# Substitutions in an antibody Fv against an archaeal PTS EIIB protein

The target is a PTS EIIB type-2 domain-containing protein from Archaea.

Target sequence (residues unprefixed): MAYRILIVTGVGTGGWTSKIAADRVQEELRKRGFEVETKTCMVADLKILLKSWKPDVLISLIGEPTDLQVPEEIPIFNGICLISGVGMEPLLNDIIKILKKKTA

Starting Fv (H: heavy, L: light, each numbered sequentially): VH: QVQLVQSGAEVKKPGASVKVSCKASGYTFTNYIMHWVRQAPGQGLEWMGYILIGYGVTKYNEKFRGKATMTSDTSASTAYMELSSLRSDDTAVYYCARTPQDGYYMDYWGQGTTVTVSS VL: DIVMTQSPSTLSASVGDRVTITCKASQDIKNELAWYQQKPGKAPKLLISDATTLQSGVPSRFSGSGSGTEFTLTISSLQPDDFATYFCQQYYDSTATFGQGTKLEIK

Every structure and binding outcome here is a computed prediction, not a measurement.

1. Q: The starting design is the current lead. H:L52 grazes T17, I20 and I83, H:V57 rests on S84, and H:Y104 lies against G15 and K19. Assume H:L52->Y/H:V57->T/H:Y104->M is introduced. Is binding predicted to drop?

A: Yes, it is predicted to drop. The variant has no reliable pose, and no single substitution can be blamed.

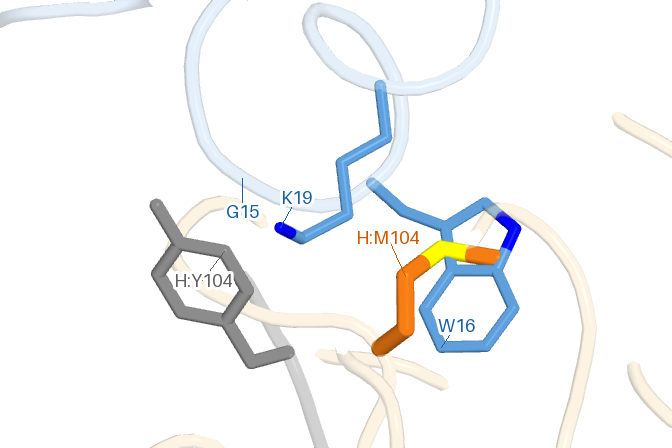
H:Y104->M is laid onto the earlier pose near G15, W16 and K19, with the old side chain gray, the new one orange and target residues blue. The close-ups each come from a single predicted structure, whose polar contacts are dashed; the text follows the consensus of the predictions, so the two can differ.

2. Q: H:Y55 touches I83 and S84, and L:A96 sits against W16. Suppose H:Y55->F/L:A96->L is present. Does the Fv become a poorer binder?

A: Yes, it is predicted to be poorer, and its placement is uncertain. The missing hydroxyl may matter, or leucine may crowd W16.

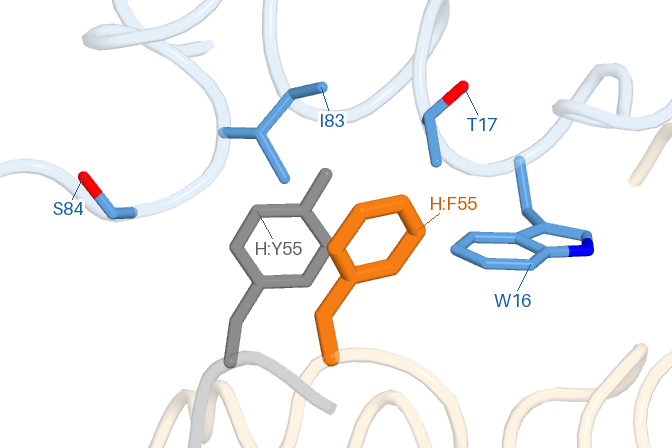
H:Y55->F is shown with W16, T17, I83 and S84.

3. Q: H:I33, in CDR-H1, touches W16. In CDR-L3, L:S94 contacts K19 and hydrogen-bonds to D23, while L:T95 grazes W16. Is H:I33->D/L:S94->N/L:T95->S a tighter or a looser binder than the current lead?

A: Far tighter, by prediction, and it becomes the current lead. H:D33 contacts G14 and W16, and hydrogen-bonds to the W16 and T17 backbone and the T17 side chain. L:N94 now rests on I20, and L:S95 still grazes W16. H:N31 gains contacts with G12 and G14, and H:L52 with W16, while H:Q101 and H:D102 lose some hydrogen bonds. Aspartate plausibly suits the exposed backbone NH groups where this target helix begins, though the three substitutions are not separated here.

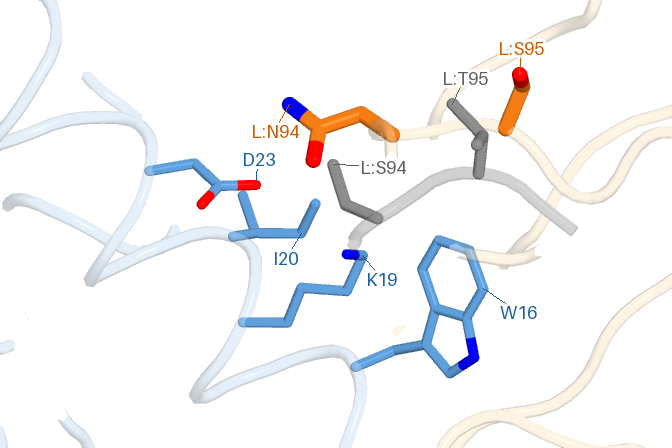
L:S94->N/L:T95->S is shown with W16, K19, I20 and D23.

4. Q: H:N31 touches G12 and shares a backbone hydrogen bond with G14, and H:V57 lies against I83 and S84. Does binding get worse or better with H:N31->L/H:V57->N?

A: Much worse, the prediction says, with no dependable pose. Leucine may fit the glycine-rich target loop badly, or asparagine may be too polar beside I83.

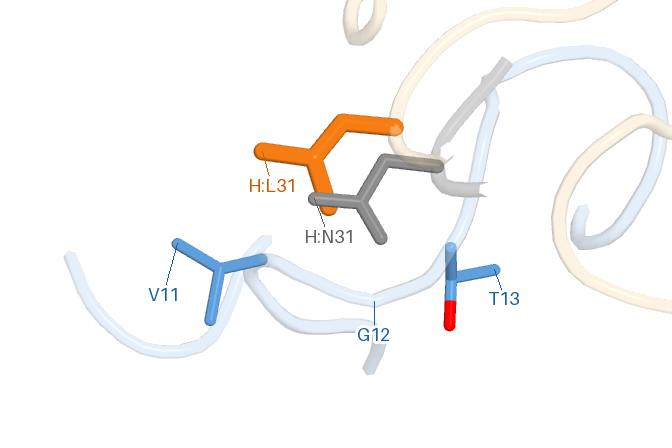
H:N31->L is shown with V11, G12 and T13.

5. Q: H:T30 skims G12, and H:Q101 shares a backbone hydrogen bond with G15. H:Y104 contacts G15, W16 and K19, its backbone bonding to W16. For H:T30->I/H:Q101->H/H:Y104->D, in which direction does binding move, if any?

A: Predicted binding moves sharply downward. The new contacts cannot be read reliably, but losing the aromatic ring at H:104 is one possible cause.

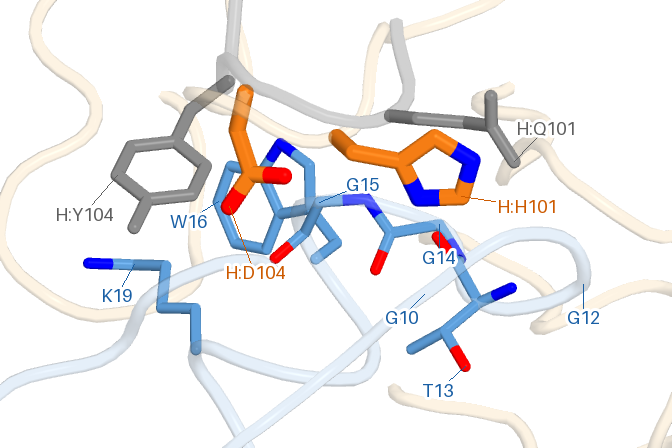
H:Q101->H/H:Y104->D is laid onto the earlier pose near G12, T13, G14, G15, W16 and K19.

6. Q: H:D33 touches G14 and W16 and hydrogen-bonds to W16 and T17. Assume H:D33->Y is introduced. Is binding predicted to drop?

A: Yes, it is predicted to drop steeply, and no clear pose emerges. Tyrosine probably cannot match a compact carboxylate in accepting hydrogen bonds at the start of the helix, and it may be too large.

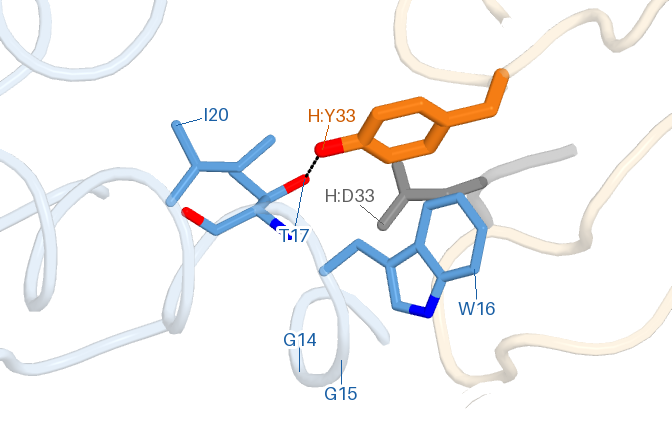
H:D33->Y is shown with G14, G15, W16, T17 and I20.

7. Q: H:P100, in CDR-H3, shares a backbone hydrogen bond with G15. Suppose H:P100->E is present. Does the Fv become a poorer binder?

A: Yes, a far poorer one in the prediction, without a trustworthy pose. Because the original contact uses the backbone, proline may serve mainly to hold the loop in shape.

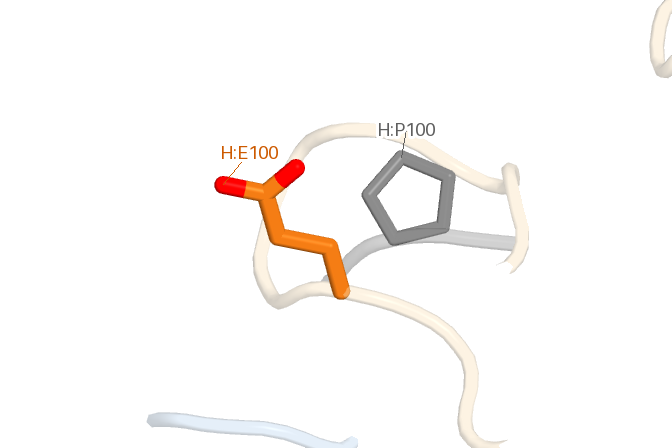
H:P100->E is shown with no target residue near enough to draw.

8. Q: L:Y91 lies against W16, and its backbone hydrogen-bonds to K19. Is L:Y91->W a tighter or a looser binder than the current lead?

A: It is predicted to be much looser, and its position on the target is unresolved. The larger indole may not fit beside W16.

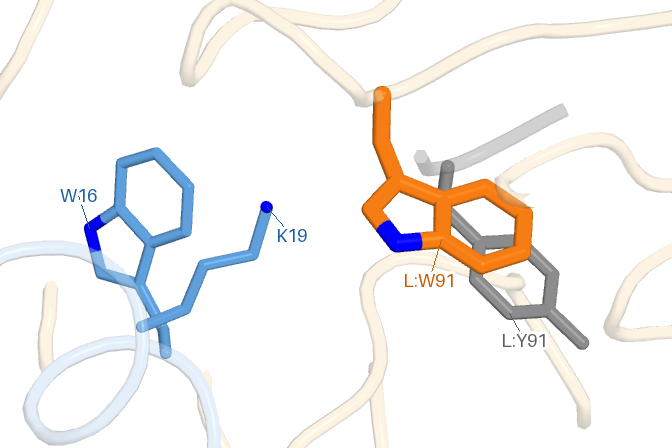
L:Y91->W is shown with W16 and K19.

9. Q: H:Y55 rests on T17 and I83, and the L:D93 backbone hydrogen-bonds to K19. Does binding get worse or better with H:Y55->T/L:D93->R?

A: It is expected to get far worse, and no pose is convincing. Threonine may be too short to replace the ring, or arginine may repel K19.

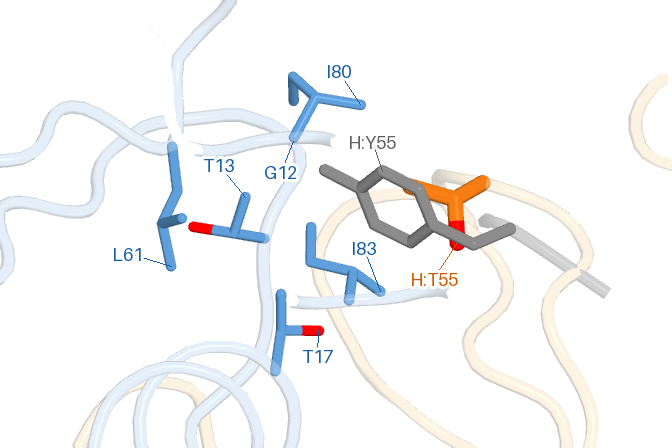
H:Y55->T is shown with G12, T13, T17, L61, I80 and I83.

10. Q: H:T99, in CDR-H3, contacts W16. For H:T99->I, in which direction does binding move, if any?

A: Upward: predicted binding improves, and this becomes the current lead. H:I99 also contacts W16, and its larger nonpolar surface probably suits the indole better. H:N31 and H:Q101 gain hydrogen bonds to the V11 backbone, and H:D33 settles against T17. The backbone bonds from H:Q101 to G15 and H:Y104 to W16 disappear, as does a salt bridge between L:E32 and K19.

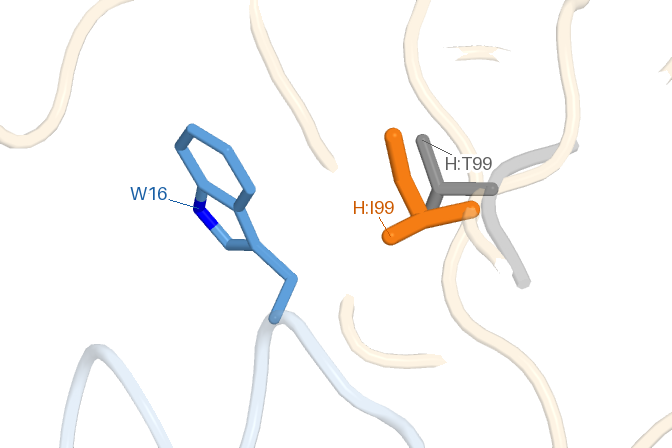
H:T99->I is shown with W16.

11. Q: H:G54, in CDR-H2, has no lasting target contact, and the L:D93 backbone bonds to K19. Assume H:G54->R/L:D93->T is introduced. Is binding predicted to drop?

A: No, it is predicted to rise, and both substitutions join the current lead. H:R54 lies against G12 and hydrogen-bonds to its backbone, L:T93 keeps the K19 bond, and H:D33 loses its packing against T17. Arginine's reach to the target loop could explain the gain, but neither substitution is tested alone.

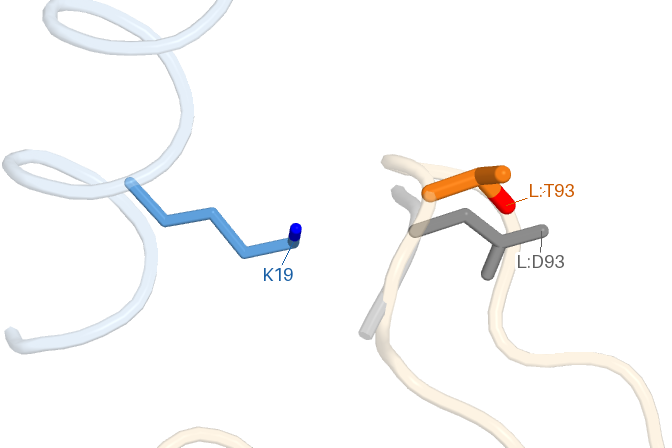
L:D93->T is shown with K19.

12. Q: H:Y104 covers G15, W16 and K19. Suppose H:Y104->M is present on its own. Does the Fv become a poorer binder?

A: Yes, it is predicted to be much poorer. Methionine keeps W16 and K19 but loses G15, while H:Q101 trades its hydrogen bond to T13 for one to G15. A broad, rigid ring likely covers this part of the helix better than a flexible chain.

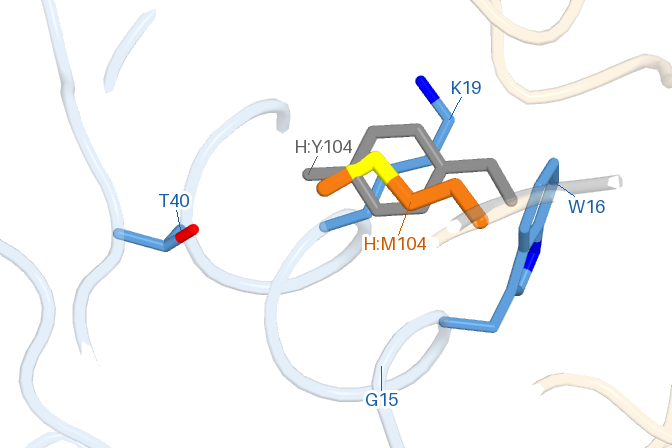
H:Y104->M is shown with G15, W16, K19 and T40.

13. Q: H:Y55, in CDR-H2, spans T17 and I83. Is H:Y55->D a tighter or a looser binder than the current lead?

A: Looser, as modelled. Aspartate keeps I83 but loses T17, suggesting that a short, charged side chain is a poor match for this partly nonpolar patch.

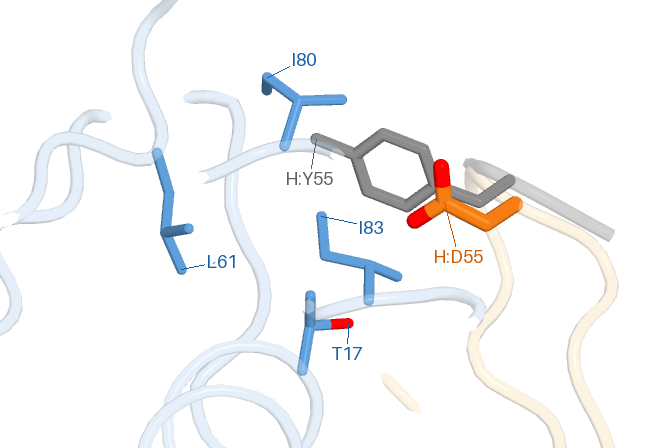
H:Y55->D is shown with T17, L61, I80 and I83.

14. Q: L:N94 rests on I20. Does binding get worse or better with L:N94->S?

A: Most likely neither: predicted binding is about level, so the current lead keeps asparagine. Serine only brushes W16, K19 and I20, and L:T93 loses its bond to K19. These contacts appear to count for little, which suggests that L:S94->N is not the main source of the gain in variant 3.

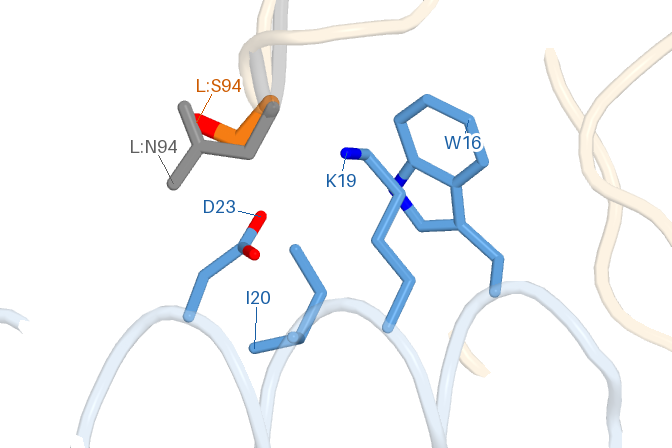
L:N94->S is shown with W16, K19, I20 and D23.

15. Q: H:T30, in CDR-H1, skims G12. For H:T30->S, in which direction does binding move, if any?

A: No clear change is predicted, and the current lead stands. Serine makes no stable contact. H:Q101 gains hydrogen bonds to G12 and G15, while H:D33 loses its G14 contact and W16 bond, and H:R54 its G12 bond. These shifts may offset one another, though the contacts alone do not settle that.

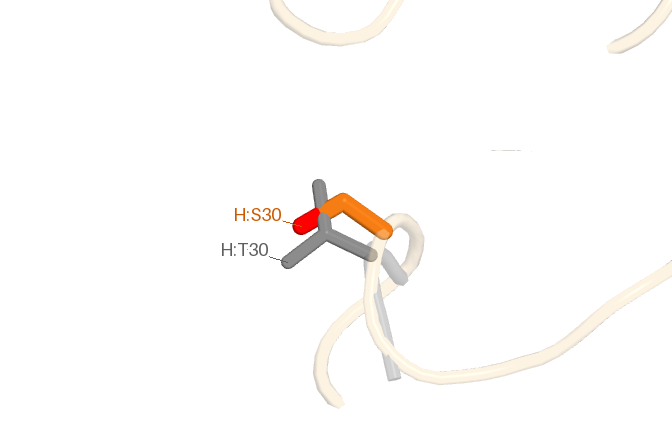
H:T30->S is shown with no target residue near enough to draw.

16. Q: H:I99 touches W16, H:Q101 hydrogen-bonds to the T13 backbone, and H:Y104 covers G15, W16 and K19. Assume H:I99->L/H:Q101->L/H:Y104->A is introduced. Is binding predicted to drop?

A: Yes, a large drop is predicted, with no reliable pose. Removing the H:104 ring may be enough, given variant 12, but the other substitutions could contribute.

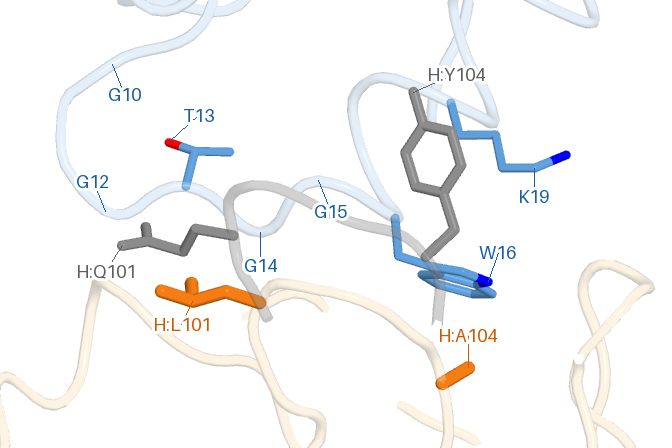
H:Q101->L/H:Y104->A is shown with G12, T13, G14, G15, W16 and K19.

The best design overall is variant 11, which carries H:I33->D/H:G54->R/H:T99->I/L:D93->T/L:S94->N/L:T95->S. It is predicted to bind far better than the starting design, and its interface is modelled with confidence.

Final sequence: VH: QVQLVQSGAEVKKPGASVKVSCKASGYTFTNYDMHWVRQAPGQGLEWMGYILIRYGVTKYNEKFRGKATMTSDTSASTAYMELSSLRSDDTAVYYCARIPQDGYYMDYWGQGTTVTVSS VL: DIVMTQSPSTLSASVGDRVTITCKASQDIKNELAWYQQKPGKAPKLLISDATTLQSGVPSRFSGSGSGTEFTLTISSLQPDDFATYFCQQYYTNSATFGQGTKLEIK

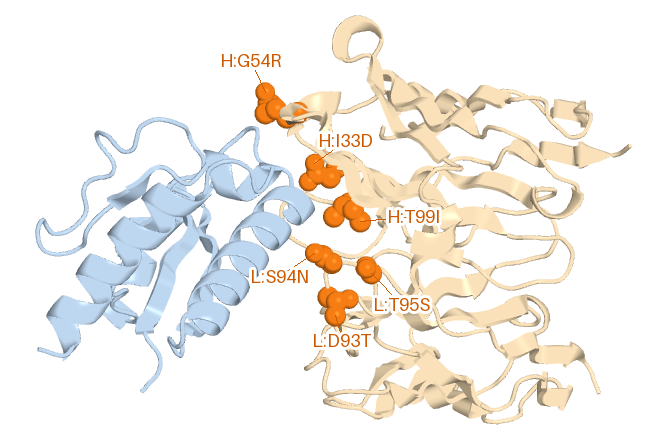
The final complex is shown with the target pale blue, the binder pale orange and side chains that differ from the start as orange spheres.

The predictions favor a binder that surrounds W16 and hydrogen-bonds to the exposed target backbone from G12 to T17. They favor aspartate at H:33 for the start of the helix, nonpolar isoleucine at H:99 against W16, and tyrosines at H:104 and L:91. H:H35, H:Y50 and H:L52 complete the W16 pocket, and H:P100 probably shapes CDR-H3. Farther out, they favor tyrosine at H:55 across T17 and I83, and H:R54, which reaches G12, together with L:T93. The backbone of L:91 to L:93 holds K19, while H:30 and L:94 tolerate serine.

The predictions disfavor tyrosine at H:33, a larger ring at L:91, glutamate in place of H:P100, and loss of the ring at H:55 or H:104. Charge seems to depend on placement: aspartate suits the start of the helix, but not the patch beside I83.